# A nanobody at a charged helical surface

A glutamate stands at the heart of this site, on a helix it shares with a histidine and an arginine. The target is a putative pterin-4-alpha-carbinolamine dehydratase from Actinomycetes, and the binder is a nanobody. All structures and effects described here are computed predictions, plausible but untested by experiment.

Target sequence: MSRLLDDEEIARQLRDLPGWERVEGHLVATYESPSFLEAVRLVEWVADEAEQMDHHPFVDIRMARTRWELWTHWRDGITQLDVELAHRIRQRAEATGARVTTAGDADDDGRRRGTPAPGPSTGPR

Starting nanobody: QVQLQESGGGLVQTGGSLRLSCKASGRTSGLGTMAWSRQAPGKQREFVASINLDDGSTYYSGSVKGRFTVSRDNAKETVYLQMNDLKPEDSAVYYCAALLSSFLSDDNELYLYWGRGTQVTVSS

Here is the predicted structure of the unmutated complex.
Amino acid sequence: MSRLLDDEEIARQLRDLPGWERVEGHLVATYESPSFLEAVRLVEWVADEAEQMDHHPFVDIRMARTRWELWTHWRDGITQLDVELAHRIRQRAEATGARVTTAGDADDDGRRRGTPAPGPSTGPR
Amino acid sequence: QVQLQESGGGLVQTGGSLRLSCKASGRTSGLGTMAWSRQAPGKQREFVASINLDDGSTYYSGSVKGRFTVSRDNAKETVYLQMNDLKPEDSAVYYCAALLSSFLSDDNELYLYWGRGTQVTVSS
Repeated sequence: MSRLLDDEEIARQLRDLPGWERVEGHLVATYESPSFLEAVRLVEWVADEAEQMDHHPFVDIRMARTRWELWTHWRDGITQLDVELAHRIRQRAEATGARVTTAGDADDDGRRRGTPAPGPSTGPR
Repeated sequence: QVQLQESGGGLVQTGGSLRLSCKASGRTSGLGTMAWSRQAPGKQREFVASINLDDGSTYYSGSVKGRFTVSRDNAKETVYLQMNDLKPEDSAVYYCAALLSSFLSDDNELYLYWGRGTQVTVSS
């Protein structure tokens, strides 16, 4: 339930989580939803699941993209709770038309290639 | 939530057989692993058998290997535990467990979804 997974256990289980990666002891993935509204609905649905599990993700919403970061804070590592939450996120995202993206693409594209500066209220398209 | 319901328990004589079933319901899309554990009064829950629902591979505890067989239905919503050559020490409440991951494990602490159990009593 809350024991740390070792490196082999994590590697094996990531095979079943396309687009999810281990980054500095955290499980990370980004999904592109069909719209901003659908991205917000994905977050709302996952929030309900996290409450039922008593286990909560970090999430960033940027336009139609949601970046998910999972670890078990009190263990300072990855447990089975993180893997199971990743599966719930993946299953719901896929069922609602979201696609997983590479972590690099999701983090950089909108901000470093001439998008409006964050200060103005011009916001995403 | 994944909900698990065991059935098939009962009273049987030493050397007899029983077949347990575990039906998964609720959010079962993508269930990857199911397992059986058992608990006798005053003892800790003991792993019995597990099955990878994707590829059908199985793992058994040494105490039941050769006597028990775990299997799955075609829909991957029900698993079975065929228990043969039963002994009094097999008497316990049998619990079904599951994960969304296809990770085959004998560690009860990894399983997140559990049934309410079914009693198996093996009489002398």

Numbering runs sequentially along each chain and follows no antibody scheme. The glutamate is the target's Glu84, which accepts backbone hydrogen bonds from Leu100 and Ser101 in the binder's third variable loop, CDR3. That loop also reaches the target's Arg3 and its helix bearing Glu9, Arg12 and Gln13. Each step swaps one or two binder residues in the parent, the best design so far.

## CDR3 and the target's N-terminal region

The first step puts leucine in place of Asn108 and phenylalanine in place of Leu110, and the result is predicted to bind far more loosely than the parent. Asn108 has no steady contact, while Leu110 rests against the target's Arg3. The variant finds no reliable docking position, so neither swap can be singled out.

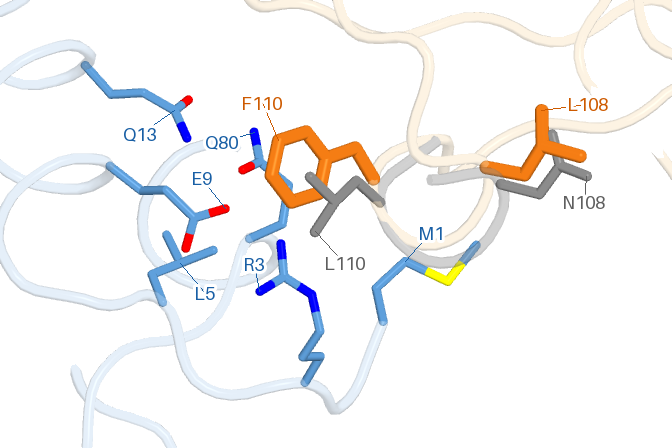
The swaps to Leu108 and Phe110 near the target's Met1, Arg3 and Gln80, with old side chains gray, new ones orange and target residues blue. Each close-up shows one of several predicted models, with close polar atoms joined by dashes; some don't hold up in repeat predictions, and the text doesn't count them.

Aspartate in place of Glu109, again with phenylalanine in place of Leu110, hurts predicted binding badly. Glu109 only grazes the target's Met1 and Arg3, and the new complex is too uncertain to read. Phe110 is common to both losses, suggesting that a rigid ring fits poorly beside Arg3, though it is never tested alone.

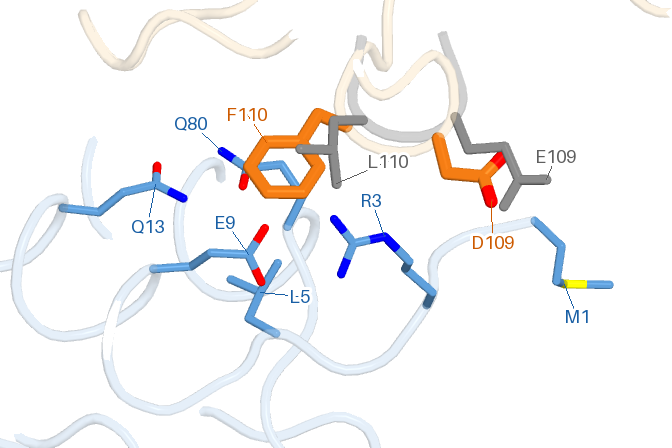
The swaps to Asp109 and Phe110, with the target's Met1, Arg3 and Gln80.

With serine in place of Leu100 and aspartate in place of Leu110, predicted affinity falls steeply. In the parent, Leu100 lies against the target's His87 and Arg88; the variant has no dependable placement. Aspartate could in principle pair with Arg3, but any such benefit seems outweighed by removing two nonpolar side chains. The starting design remains the parent.

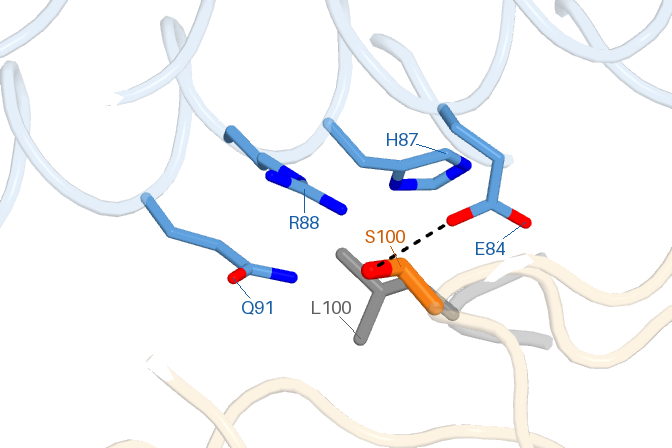
The swap to Ser100, with the target's Glu84, His87 and Arg88.

## The helices and their margins

Methionine in place of Phe103 leaves computed binding essentially unaltered. Phenylalanine lies across the target's Glu9, Arg12 and Gln13, and methionine keeps Glu9 and Gln13, so a flexible nonpolar chain can apparently stand in for the ring. The binder's Asp54 also comes near the target's like-charged Asp16. The swap is not kept.

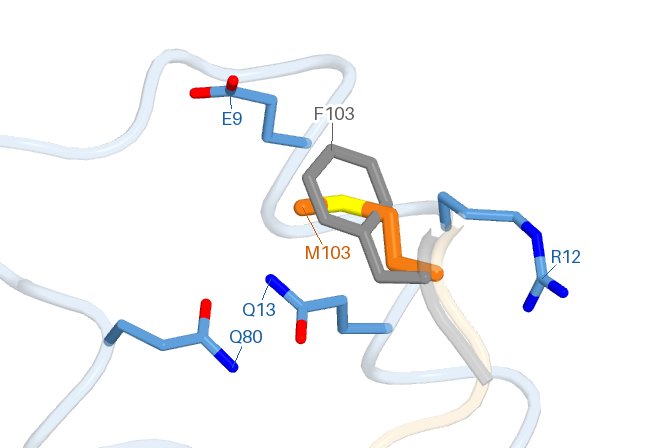
The swap to Met103, with the target's Glu9, Arg12 and Gln13.

The binder carrying leucine in place of Arg27 and tryptophan in place of Leu99 is predicted to underperform the parent by a wide margin. Arg27, in CDR1, forms a salt bridge with the target's Glu49, and Leu99 sits against its Gln80 and Glu84. No trustworthy complex emerges; the lost charge, the added bulk or both may be responsible.

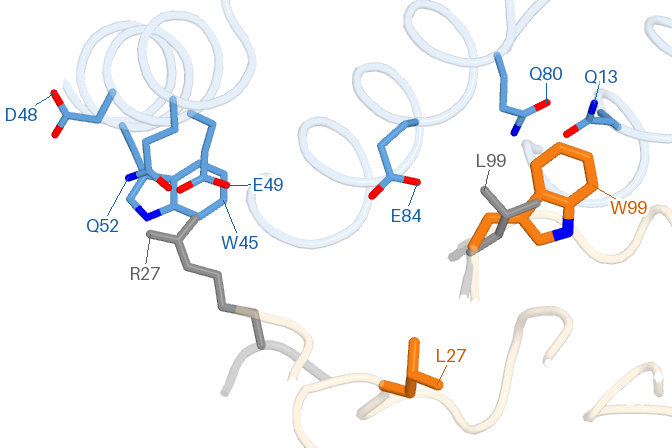
The swaps to Leu27 and Trp99, with the target's Glu49, Gln80 and Glu84.

Tyrosine in place of Phe103, together with isoleucine in place of Leu110, gives a predicted tighter binder. The tyrosine stays against the target's Glu9 and Gln13 and adds a hydrogen bond to Glu9. Isoleucine keeps the target's Arg3 and also reaches Gln80, while the binder's Gln1 gains a hydrogen bond to the target's Arg88. Both swaps preserve side-chain shape approximately while adding a contact, and either may help. The pair becomes the parent.

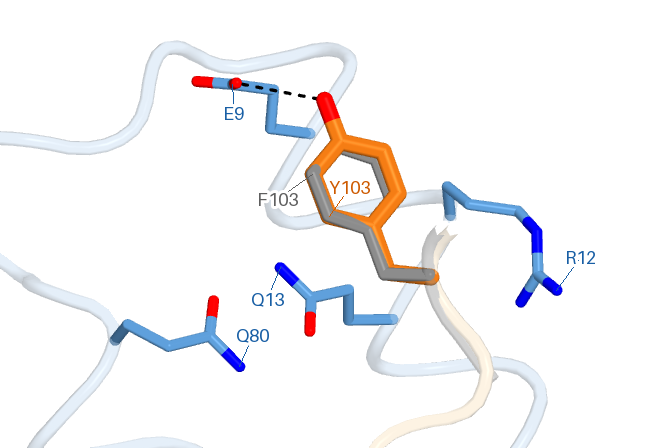
The swap to Tyr103, with the target's Glu9, Arg12 and Gln13.

Serine in place of Gly30 and glutamine in place of Glu109 together help predicted binding. Gly30 merely brushes the target's Gln91, whereas serine hydrogen-bonds to it. Position 109 remains in faint contact with the target's Met1 and Arg3. The new bond is the more visible explanation, but the removal of a charge may also count. Both swaps are carried forward.

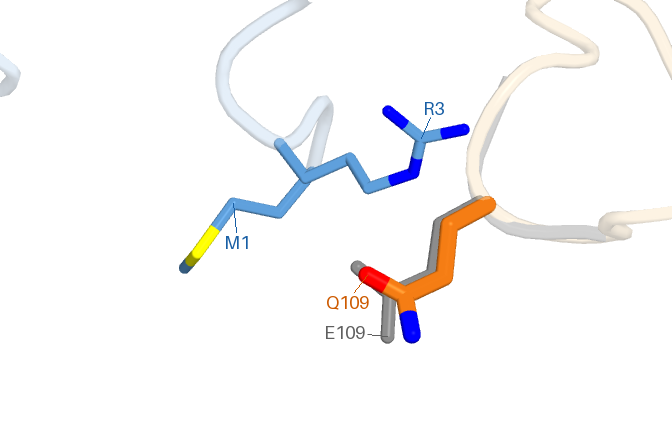
The swap to Gln109, with the target's Met1 and Arg3.

With arginine in place of Tyr103, predicted affinity drops sharply. Tyrosine bonds to the target's Glu9 and lies along Arg12 and Gln13; the arginine variant cannot be placed with confidence. Although Glu9 offers an opposite charge, Arg12 is close by, and this patch probably prefers a neutral side chain covering it.

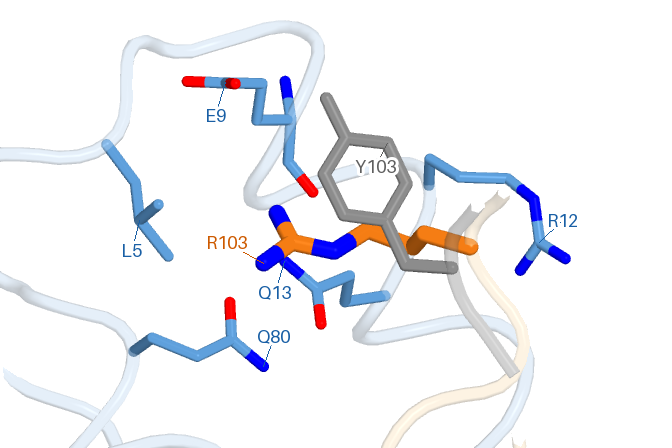
The swap to Arg103, overlaid on the parent's pose, with the target's Glu9, Arg12 and Gln13.

## CDR1 and the flanks of CDR3

Tighter binding is computed for phenylalanine in place of Ser29. Serine makes no lasting contact, but the ring settles against the target's Arg88, and the binder's Arg27 no longer sits near that like charge. Aromatic rings pair well with arginine, so added packing and reduced repulsion are both plausible consequences of this single swap. It enters the parent.

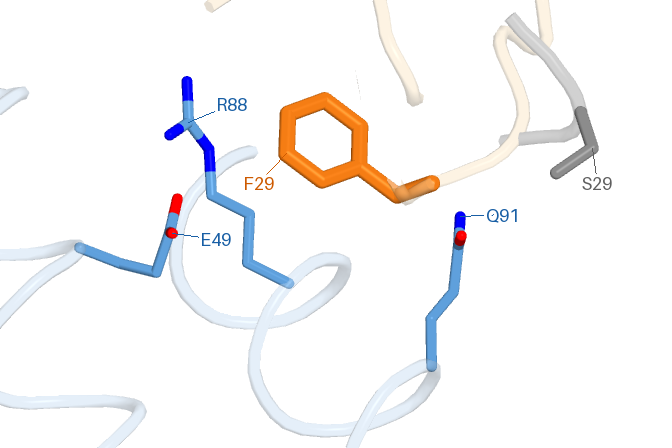
The swap to Phe29, with the old binder overlaid on the new pose, beside the target's Glu49, Arg88 and Gln91.

Carrying valine in place of Asp107 and glycine in place of Leu112, the binder falls far short of the parent in predicted binding. Asp107 forms a salt bridge with the target's Arg3, and Leu112 covers its Gln80, Leu81 and Glu84. The swaps remove both a charge pair and a nonpolar contact, and no credible pose remains to separate their costs.

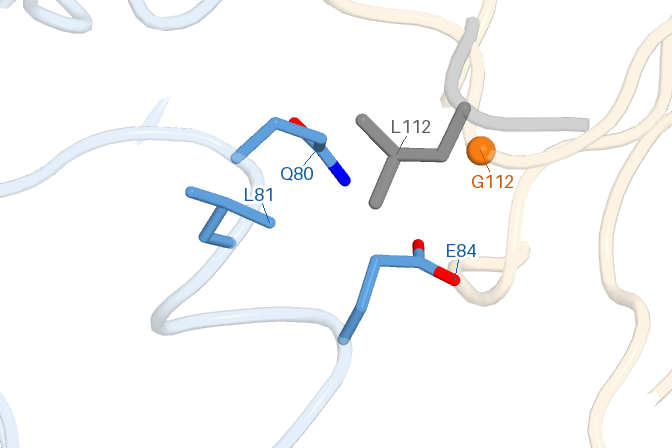
The swap to Gly112, overlaid on the parent's pose, with the target's Gln80, Leu81 and Glu84.

Leucine in place of Tyr103 and phenylalanine in place of Leu112 make a much looser binder in the prediction. The whole nanobody shifts. Leu103 gives up the Glu9 hydrogen bond and the Arg12 contact, reaching the target's Gln80 and Val83 instead. Phe112 leaves Gln80 and Glu84 for the target's Gln52, Met53 and Arg88, keeping Leu81. The binder's Phe29 loses Arg88, and its Ser101 trades the Gln13 bond for one to Glu84. The new contacts evidently fail to repay the disrupted ones.

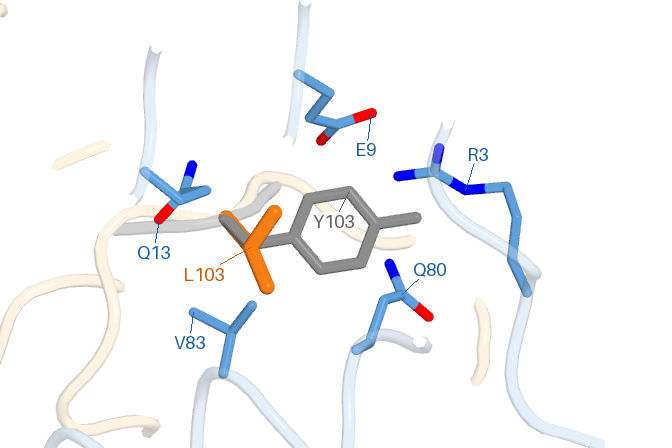
The swap to Leu103, with the old binder overlaid on the new pose, beside the target's Glu9, Gln13, Gln80 and Val83.

Lysine in place of Asp54, with tyrosine in place of Leu99, improves predicted binding. Neither residue at 54, in CDR2, touches the target steadily, although lysine may suit the neighbourhood of its Asp16 better. Tyr99 keeps the target's Gln80 but releases Glu84, against which the binder's Tyr113 now rests. The binder's Ser102 gains backbone and side-chain hydrogen bonds to Asp16, while the Ser101 backbone bond to Glu84 and the Tyr103 bond to Glu9 disappear. The gain seems to come from the loop resettling, and both swaps are kept.

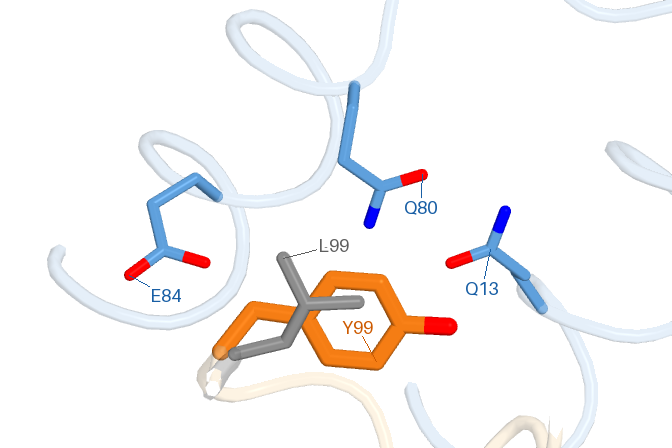
The swap to Tyr99, with the target's Gln13, Gln80 and Glu84.

With leucine in place of Phe29 and phenylalanine in place of Leu112, expected affinity decreases greatly. In this parent, Phe29 spans the target's Trp45, Glu49 and Arg88, and Leu112 meets Gln80 and Glu84. The variant has no settled pose. Phe112 has now accompanied two large losses, which suggests crowding there.

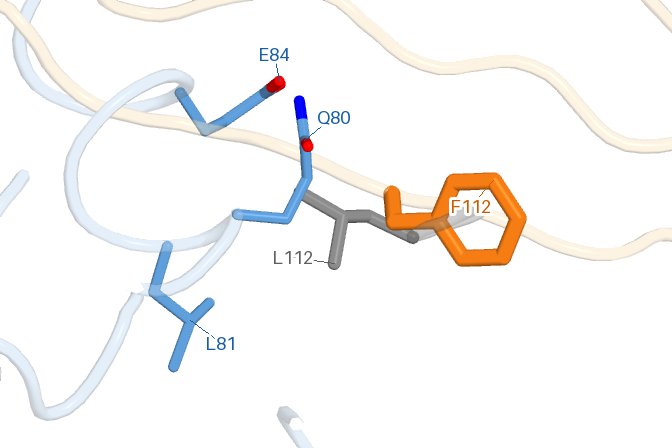
The swap to Phe112, overlaid on the parent's pose, with the target's Gln80, Leu81 and Glu84.

Much weaker binding is computed for tryptophan in place of Gln109 with tyrosine in place of Leu112. Gln109 scarcely meets the target, whereas Leu112 lies directly on its Gln80 and Glu84. The variant's placement is unreliable and tryptophan may contribute, but the result again fits a space at 112 that suits leucine better than a ring. The parent is unchanged.

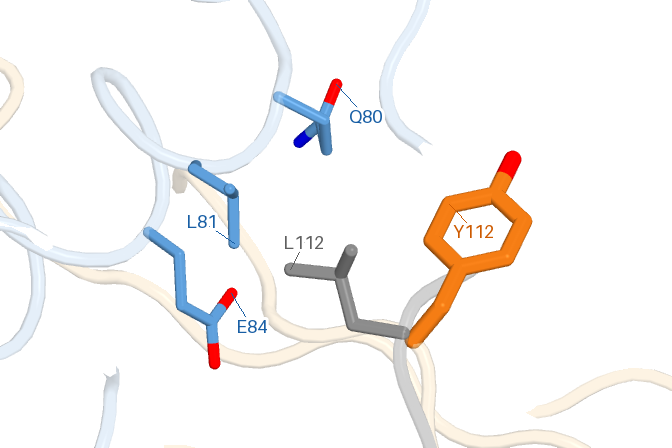
The swap to Tyr112, overlaid on the parent's pose, with the target's Gln80, Leu81 and Glu84.

## Around the target's Glu84 and Arg88

The binder with leucine in place of Phe29 and threonine in place of Ser30 roughly matches the parent in predicted binding. Leucine leaves the target's Trp45 and Glu49 but keeps Arg88 and adds Gln91. Threonine preserves the backbone bond that Ser30 makes to Gln91, and the binder's Arg27 regains its salt bridge with Glu49. Leu29 is thus tolerable here, pointing to Phe112 as the likelier cause of their earlier joint loss. Neither swap is adopted.

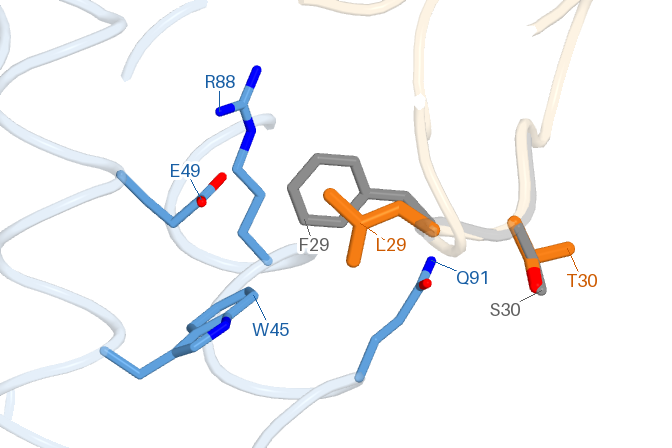
The swaps to Leu29 and Thr30, with the target's Trp45, Glu49, Arg88 and Gln91.

Asparagine in place of Leu100 and aspartate in place of Tyr113 yield a far looser predicted binder. Leu100 rests on the target's Glu84, His87 and Arg88, and Tyr113 hydrogen-bonds to both Glu84 and Arg88. No convincing complex forms. Small polar groups probably cannot replace that coverage, and Asp113 may also repel Glu84.

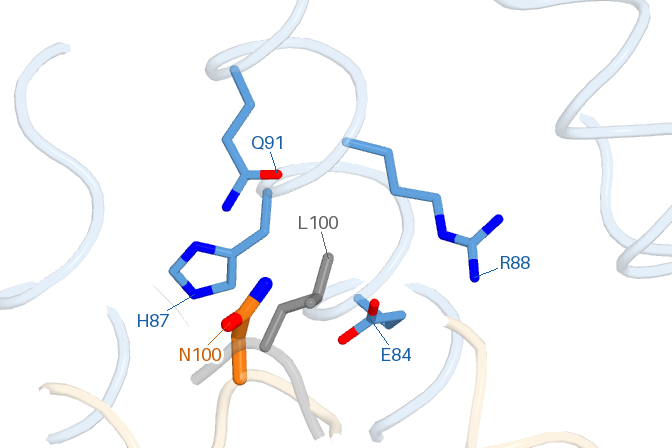
The swap to Asn100, with the target's Glu84, His87 and Arg88.

Arginine in place of Tyr99, with threonine in place of Ser101, severely hurts predicted binding. Tyr99 leans on the target's Gln80, and Ser101 hydrogen-bonds to its Gln13. Threonine retains a hydroxyl, but its extra methyl, or the new charge at 99, may be hard to accommodate. The variant docks too uncertainly to tell.

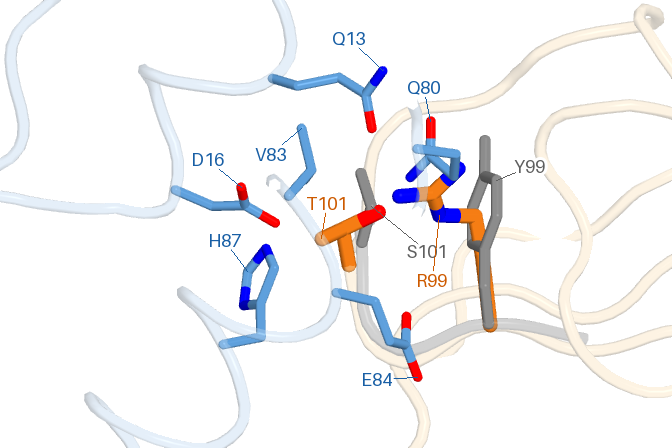
The swaps to Arg99 and Thr101, overlaid on the parent's pose, with the target's Gln13, Gln80 and Glu84.

With tryptophan in place of Phe29 and histidine in place of Tyr113, predicted affinity is about maintained. Tryptophan stays against the target's Trp45 and Arg88 and hydrogen-bonds to Glu49. Histidine keeps the bond to Glu84 but loses the packing there and the bond to Arg88. A gain may offset a loss, or both swaps may be neutral. The parent stands.

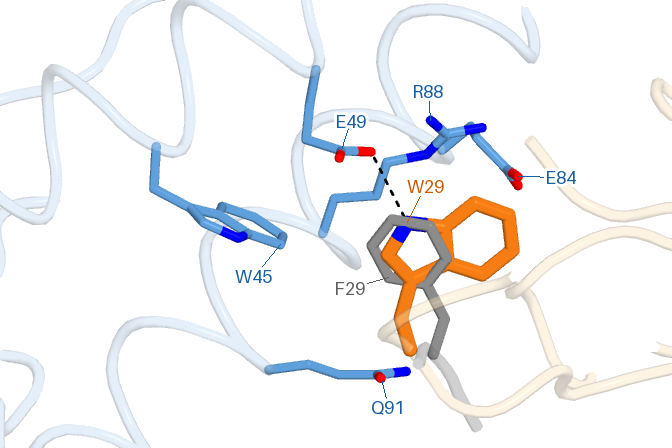
The swap to Trp29, with the target's Trp45, Glu49 and Arg88.

## What the surface asks of a binder

The best design carries Phe29, Ser30, Lys54, Tyr99, Tyr103, Gln109 and Ile110. Its interface is modelled with confidence, and it is predicted to bind far better than the starting nanobody.

Final nanobody: QVQLQESGGGLVQTGGSLRLSCKASGRTFSLGTMAWSRQAPGKQREFVASINLKDGSTYYSGSVKGRFTVSRDNAKETVYLQMNDLKPEDSAVYYCAAYLSSYLSDDNQIYLYWGRGTQVTVSS

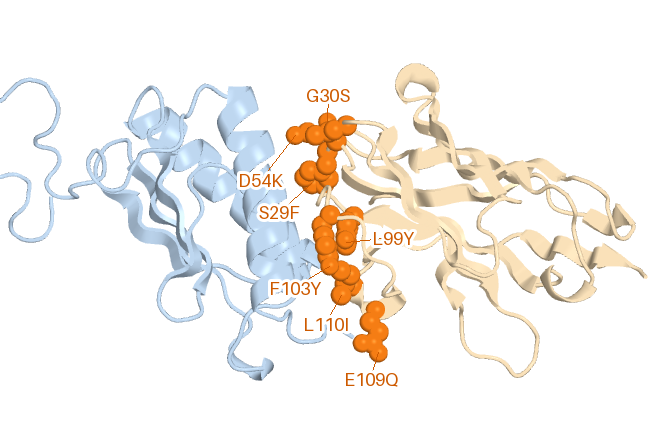
The whole final complex, with the target pale blue, the binder pale orange and side chains that differ from the start as orange spheres.

The predictions favor neutral, largely nonpolar side chains laid across the target's charged helices. In the binder's CDR3, that means leucine at 100 against Glu84, His87 and Arg88, leucine at 112 and tyrosine at 99 beside Gln80, and tyrosine at 103 over Glu9, Arg12 and Gln13, where phenylalanine and methionine also serve. In CDR1, position 29 wants a sizeable hydrophobic group against the target's Arg88.

Polar contacts secure this packing. The binder's Ser30 bonds to the target's Gln91, Ser101 to Gln13, Ser102 to Asp16, and Tyr113 to Glu84 and Arg88. The binder's Asp107 pairs with the target's Arg3, with an aliphatic residue at 110 alongside.

The clearest thing to avoid is arginine at binder position 103. On evidence from paired swaps, the predictions also disfavor rings at 110 or 112, small polar residues at 100, and stripping away the side chains that meet the target's Arg3 and Glu84.